Antibody Fv design against a Jiella RelE/ParE family toxin

Target, a type II toxin-antitoxin system toxin (possibly one domain of it): MSRLHFTPAADRDLAAIYIYSYARFGQAQADRYVTEIVRRCEAVASGRLPSRDASRYRKGLRSHRTGSHIVFHLDSGRGELLVVRILHSRMRLDDHL

Starting Fv: VH: QVQLQESGAEVMKPGASVKISCKATGYNDTDDDIEWMKQRPGGGLEYIGEIELDDGETYYNEKFKGKATFTADTSSNTAYMQLSSLTSEDSAVYYCARLDDDTFYWGQGTTLTVSS VL: DIELTQSPATLSVTPGDSVSLSCRASQSRGIFFHWYQQKSHEPPRLLIKYLFILQSGIPSRFSGSGSGTDFTLSINSVETEDFGMYFCGQGLGDPSTFGGGTKLEIK

This is the structural model for those sequences.
Amino acid sequence: MSRLHFTPAADRDLAAIYIYSYARFGQAQADRYVTEIVRRCEAVASGRLPSRDASRYRKGLRSHRTGSHIVFHLDSGRGELLVVRILHSRMRLDDHL
Amino acid sequence: QVQLQESGAEVMKPGASVKISCKATGYNDTDDDIEWMKQRPGGGLEYIGEIELDDGETYYNEKFKGKATFTADTSSNTAYMQLSSLTSEDSAVYYCARLDDDTFYWGQGTTLTVSS
Amino acid sequence: DIELTQSPATLSVTPGDSVSLSCRASQSRGIFFHWYQQKSHEPPRLLIKYLFILQSGIPSRFSGSGSGTDFTLSINSVETEDFGMYFCGQGLGDPSTFGGGTKLEIK
């Protein structure tokens, strides 16, 4: 779907989440978790799921939660979602945004 | 946008060595891994190995240990692959590709012909 | 290490046909599988990222599906520009791995 894009930083975040989840919880759980992250990104991009205002961190920034992670994104054009970061909810978000 | 420029085609004799370059231009804000792939005519892609441009750290597929040697010049953002003891089995197109995490940006390919 | 097995090796079709290309992995890497197209004398081009995310500039007749170890690239109503080689691949973990390819050719 051309409506969903990832920055290099977001790609790195997603890979790190998979590697960590694999080591901690095993393959089946890690597979399901990262798939759900991406599927929910797709749902937000298509308007099927709502997002929250995150402009306190950066102008125009929005977010949504999947599991223990918060996905931060921008509108990169009409109907297009640019995922900027995928950060653990217990991180100091100001330091990463 | 990152672009990869490889050195030109080579015709070599068996037993020789060749050094193929891959220059990265169009900087992004991430560290780059340069991966090397081999493709024989009509065949699939074989992973040879990779080198990190910023620190020169290398990884080799076991099949290519002793055949391929990677180096990098970080000041020019150029990776090199040397192939040694060439045989006709080394005749192929060699691609460098930039692995930006899990996404590949490909060079144009370098055709190597090894003939007696 | 991971092995990717593509089938069929060759798929001969008439423009307008709809086709599916298969890739099977020896073990999962989650969503970290991608589809590439390679036309004659060109480097591969990324078509689909993360199993199902269609890349910019790729026609909507292409789609990806699958999970675990079984993945499918579908092309609805093949056009003449679609003929070429198709590879599944992954770059997470060691070594990076590609399938042997499926050649899509005109019947």

The starting site spans a helical face of the toxin, including Asp11, Leu14, Tyr18, Val34 and Val38, and strand residues Leu4 and Phe6. VL makes most of the contacts. Antibody residues are marked VH or VL and numbered sequentially along each chain; unmarked residues are the toxin's. All structures and outcomes here come from computed predictions, not measurements.

Mutant 1 adds VL p.Arg29Ile (CDR-L1), p.Ile53Glu and p.Gln55Glu (both CDR-L2) to the starting Fv and is predicted to bind far worse. No reliable pose emerges. VL Ile53 normally rests on Leu4 and Val38, a greasy patch that probably suits a carboxylate poorly, while the other two positions have little or no contact.

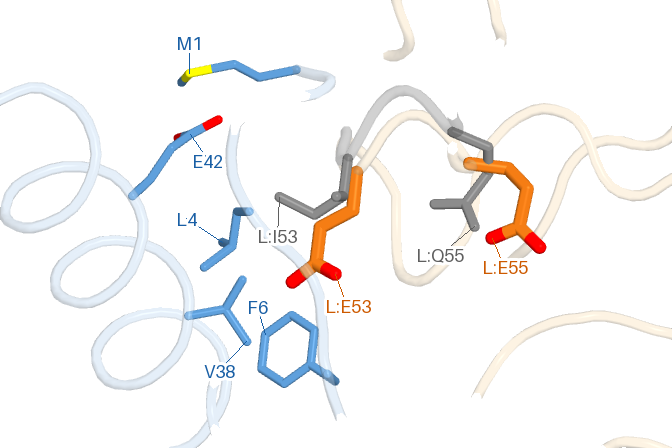
VL p.Ile53Glu and p.Gln55Glu are overlaid on the earlier pose near Leu4, Val38 and Glu42, with old side chains gray, new ones orange and toxin residues blue. Throughout, dashed lines are the polar contacts of just the one model drawn; a bond that most other predictions lack is treated as absent in the text.

Mutant 2 combines VH p.Asp33Tyr (CDR-H1) with p.Asp101Ser and p.Asp102Asn (CDR-H3), and the modelled interface improves. Both CDR-H3 aspartates lay against or near Asp11, so neutral replacements plausibly relieve repulsion. They touch the toxin only lightly, and VH Tyr33 has no steady contact. Despite lost VL hydrogen bonds to Asp31, this becomes the current lead.

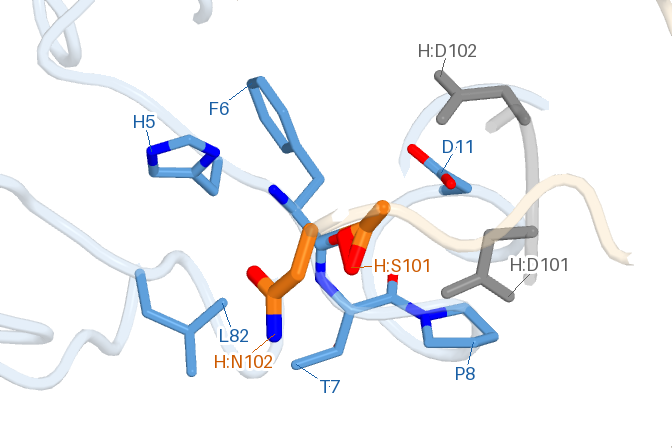
VH p.Asp101Ser and p.Asp102Asn appear near His5, Pro8 and Asp11, with the old binder overlaid on the new pose.

In mutant 3, VH p.Asp31Thr (CDR-H1) and VL p.Tyr50Thr (CDR-L2) are predicted to weaken binding greatly. The complex has no dependable pose. VH Asp31 only grazed Arg12, whereas VL Tyr50 lay on Phe6 and Leu14 and hydrogen-bonded to Asp11. Threonine is probably too short to do both jobs.

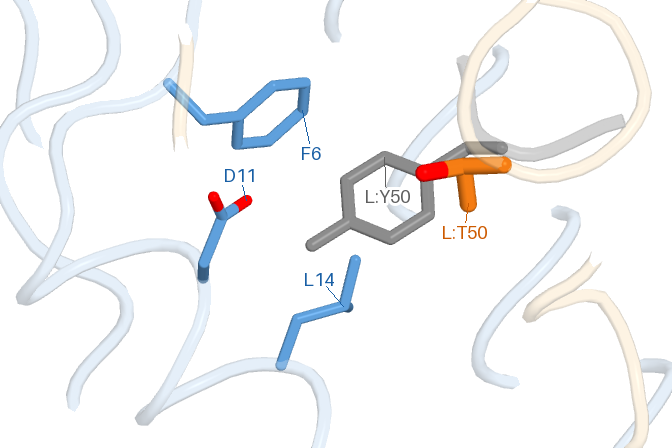
VL p.Tyr50Thr is shown with Phe6, Asp11 and Leu14.

Mutant 4, with VH p.Asp31Trp and p.Thr103Gly (CDR-H3), is predicted to bind better. The indole reaches Arg58, Leu74 and Val84, likely burying surface the aspartate left uncovered, while the glycine just brushes His5. The pose shifts: VH Tyr33 meets Thr7 and Pro8, VH Glu35 meets Pro8, and VL gives up some contacts with Tyr18, Thr35 and Glu42. Both mutations enter the current lead.

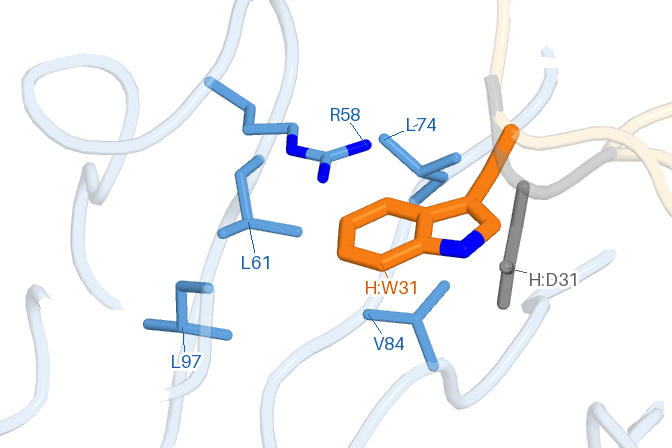
VH p.Asp31Trp is drawn with Arg58, Leu61, Leu74, Val84 and Leu97, the old binder overlaid on the new pose.

With VH p.Glu50Gln (CDR-H2) and VL p.Tyr50Glu in mutant 5, the modelled interface deteriorates sharply. No pose is reliable. Glutamine cannot keep VH Glu50's salt bridge to Arg12. The VL mutation would trade an aromatic ring for a negative charge beside Asp11, probably the greater cost.

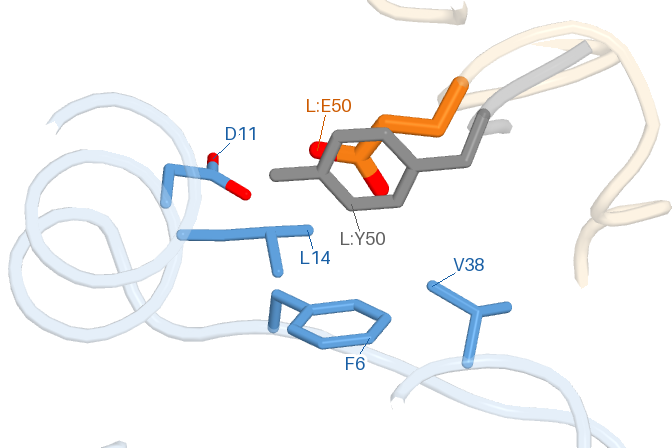
VL p.Tyr50Glu is shown with Phe6, Asp11, Leu14 and Val38.

Mutant 6 pairs VL p.Phe32Tyr (CDR-L1) with p.Tyr50Arg and is predicted to bind much worse. Again the pose is unresolved. Arginine could in principle pair with Asp11, but may be a poor substitute for a ring against Phe6 and Leu14. The other mutation adds a hydroxyl where VL Phe32 nestles against Leu14, Ala15 and Tyr18.

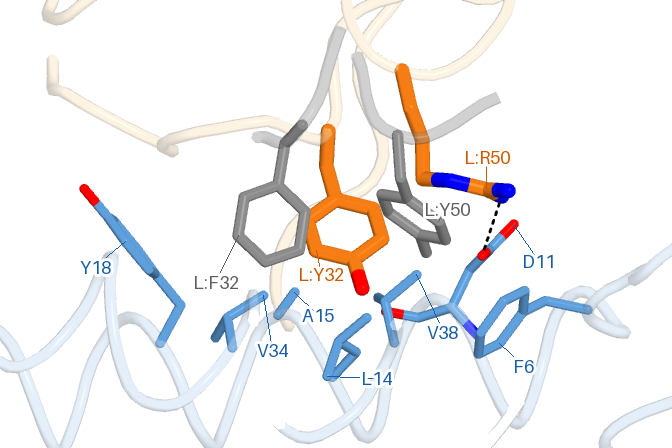
VL p.Phe32Tyr and p.Tyr50Arg appear with Phe6, Asp11, Leu14, Ala15 and Tyr18.

Mutant 7 carries VH p.Glu35Asp (CDR-H1), p.Glu50Tyr and p.Asn102Glu, which together are predicted to weaken binding severely. The shorter VH Asp35 nearly loses Pro8, and VH Tyr50 replaces the Arg12 salt bridge with packing and a hydrogen bond. VH Glu102 gains a salt bridge to Arg78 as VH Asp54 loses one to Arg58. Returning an acid to CDR-H3 may hurt, but these exchanges do not clearly explain so large a drop.

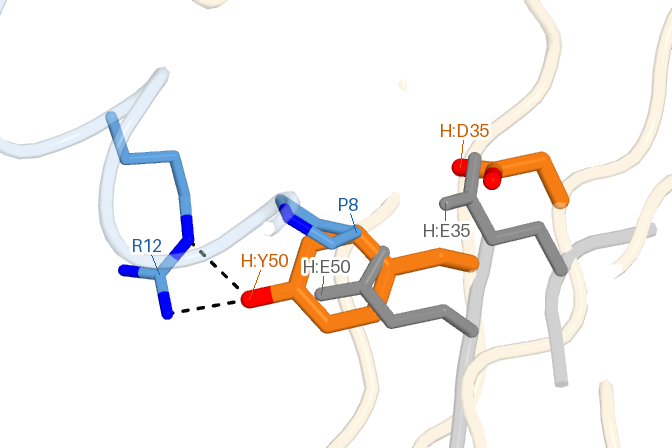
VH p.Glu50Tyr and p.Glu35Asp are shown with Pro8 and Arg12.

For mutant 8, VH p.Asp100Asn (CDR-H3) plus VL p.Phe33Val (CDR-L1), the modelled interface improves. The effect may be indirect: VH residue 100 only skims Leu82 before and after, and VL residue 33 has no steady contact. Elsewhere VL Tyr50 gains Val38, and the VH Asp54 salt bridge to Arg58 is lost. The pair is carried forward in the current lead.

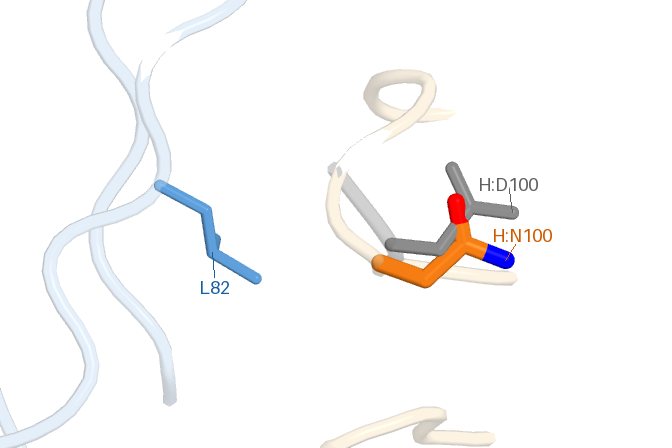
VH p.Asp100Asn is shown beside Leu82.

Mutant 9 introduces VH p.Trp31Asp and p.Leu99Phe (CDR-H3) and is predicted to bind worse. The aspartate forms a salt bridge with Arg58 and keeps Val84, but abandons Leu61, Leu74 and Leu97. The phenylalanine meets Pro8 in place of the leucine's His5, Thr7 and Leu82. The new charge pair apparently cannot repay the lost packing.

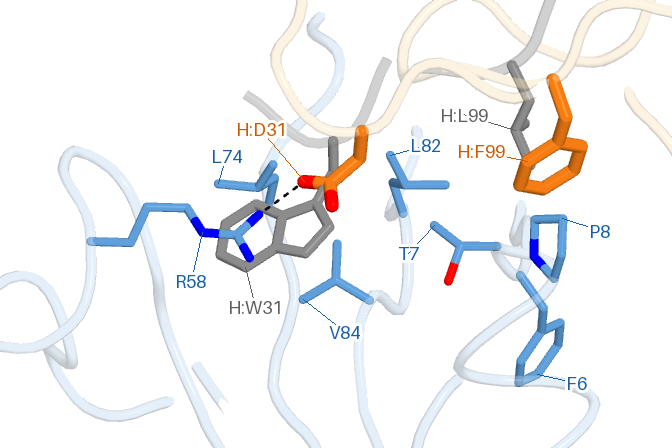
VH p.Trp31Asp and p.Leu99Phe appear with Thr7, Pro8, Arg58, Leu74, Leu82 and Val84.

In mutant 10, VH p.Tyr59Gln (CDR-H2) and VL p.Tyr50Ile make the modelled interface deteriorate greatly. The glutamine still lies against Arg12. The isoleucine keeps Phe6 but loses Leu14, Val38 and the Asp11 hydrogen bond, and VL Ile31 also leaves Val38. Hydrophobicity alone seems insufficient at VL position 50.

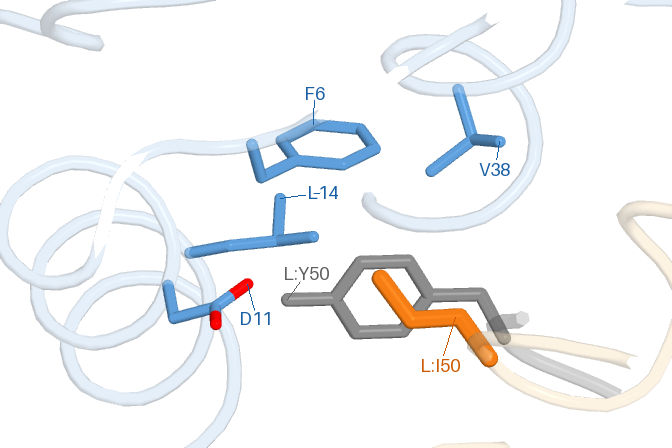
VL p.Tyr50Ile is drawn with Phe6, Asp11, Leu14 and Val38.

Mutant 11 joins VH p.Leu99Phe to VL p.Phe52Leu (CDR-L2) and p.Gly91Tyr (CDR-L3), and is predicted to weaken binding. VL Tyr91 reaches Asp11, Arg12 and Ala15, where glycine hardly made contact. However, VL Leu52 loses the phenylalanine's hold on Thr35, Val38 and Arg39, and VH Phe99 again leaves His5, Thr7 and Leu82, this time for Phe6 and Pro8. These losses may mask any benefit from the tyrosine.

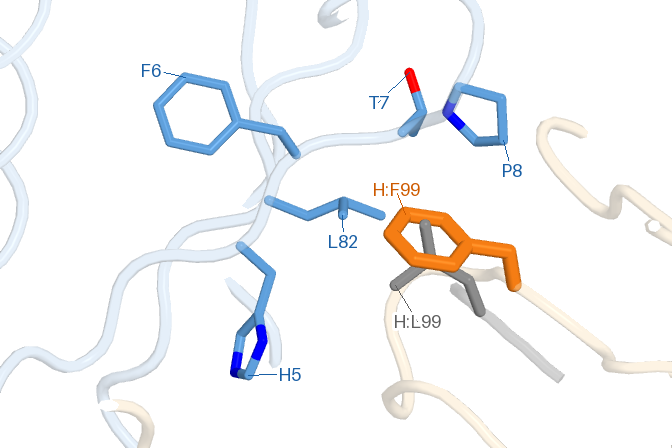
VH p.Leu99Phe is shown with His5, Phe6, Thr7, Pro8 and Leu82.

Mutant 12, VL p.Gly30Val (CDR-L1) with p.Ser56Leu (CDR-L2), is predicted to bind far worse. The leucine keeps Arg3 and adds Met1 and a backbone hydrogen bond to Ser2. The valine loses glycine's light touch on Tyr18 and Asp31, and neighboring contacts rearrange, with VL Ile31 leaving Val38 and VL Phe32 leaving Ala15. A branched residue may distort a loop that relies on glycine's flexibility.

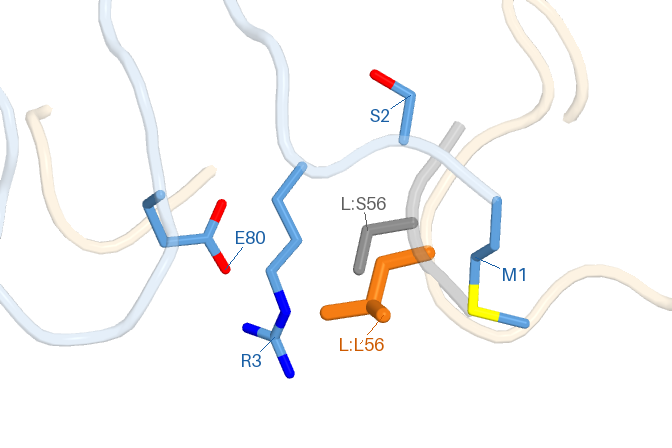
VL p.Ser56Leu appears with Met1, Ser2, Arg3 and Glu80.

Mutant 13 makes VL p.Phe32Tyr and p.Phe52Tyr, and the modelled interface deteriorates steeply. VL Tyr32 retains its packing and adds a hydrogen bond to the Leu14 backbone. VL Tyr52 keeps Arg39 but loses Thr35 and Val38. Hydroxyls may be costly to bury on this largely nonpolar face, though neither is tested alone.

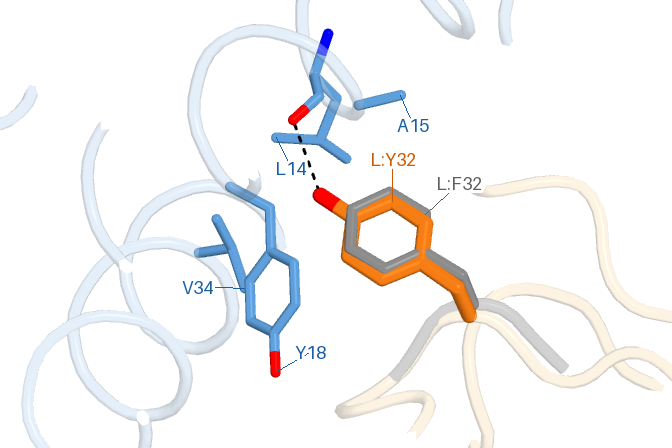
VL p.Phe32Tyr is shown with Leu14, Ala15, Tyr18 and Val34.

Together, VL p.Leu54Phe (CDR-L2) and p.Leu92Gly (CDR-L3) in mutant 14 are predicted to weaken binding. VL residue 54 only grazes the toxin's N-terminus either way. VL Leu92 covered Ala15, Tyr18 and Ile19, whereas glycine barely reaches Ala15, so uncovering that patch is the likelier cause.

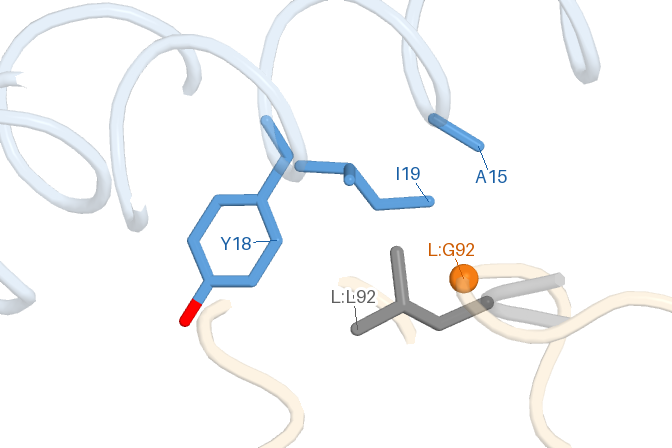
VL p.Leu92Gly is drawn with Ala15, Tyr18 and Ile19.

Mutant 15 has VH p.Glu50Leu and p.Ser101Leu, and predicted binding is essentially unchanged. VH Leu50 keeps Pro8 without the Arg12 salt bridge, and VH Tyr59 also leaves Arg12. VH Leu101 keeps Leu74 and adds Ser76. Either the salt bridge matters little or the extra packing offsets its loss. The current lead stays.

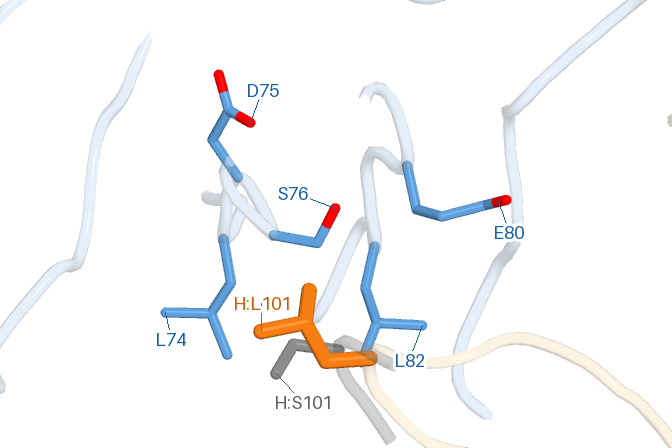
VH p.Ser101Leu appears with Leu74, Ser76 and Leu82.

The best design overall is mutant 8, with a confidently modelled interface and much stronger predicted binding than the starting Fv. It carries VH p.Asp31Trp, p.Asp33Tyr, p.Asp100Asn, p.Asp101Ser, p.Asp102Asn and p.Thr103Gly, plus VL p.Phe33Val.

Final Fv: VH: QVQLQESGAEVMKPGASVKISCKATGYNDTWDYIEWMKQRPGGGLEYIGEIELDDGETYYNEKFKGKATFTADTSSNTAYMQLSSLTSEDSAVYYCARLNSNGFYWGQGTTLTVSS VL: DIELTQSPATLSVTPGDSVSLSCRASQSRGIFVHWYQQKSHEPPRLLIKYLFILQSGIPSRFSGSGSGTDFTLSINSVETEDFGMYFCGQGLGDPSTFGGGTKLEIK

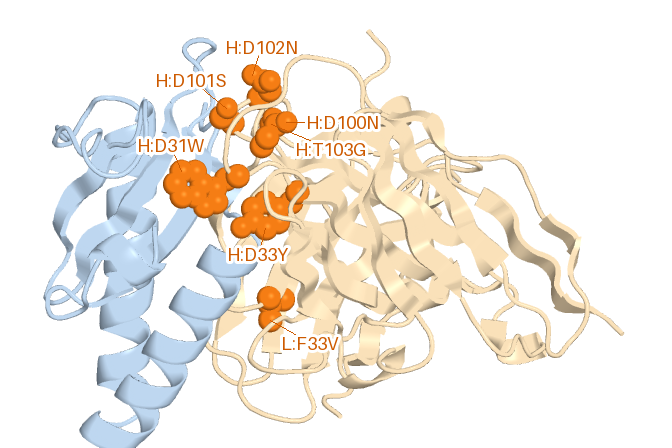
The final complex shows the toxin in pale blue and the Fv in pale orange, with side chains that differ from the start as orange spheres.

The predictions favor broad hydrophobic coverage of this toxin, with polar partners for Asp11, although every inference rests on combined mutations. The clearest preference is tyrosine at VL 50, whose ring covers Phe6, Leu14 and Val38 while its hydroxyl joins VL Lys49 in engaging Asp11. Around it, the models favor phenylalanine at VL 32 and 52, aliphatic side chains at VL 31, 53 and 92, and glycine at VL 30. On VH, they favor tryptophan at 31 for the patch around Arg58, Leu74 and Val84, leucine at 99 against His5, Thr7 and Leu82, and neutral residues at 100 to 102. The VH Glu50 salt bridge to Arg12 appears negotiable.

The predictions argue against acids near Asp11 or the Leu4 and Val38 patch, hydroxyls on the two VL phenylalanines, and trading away hydrophobic packing for a new salt bridge.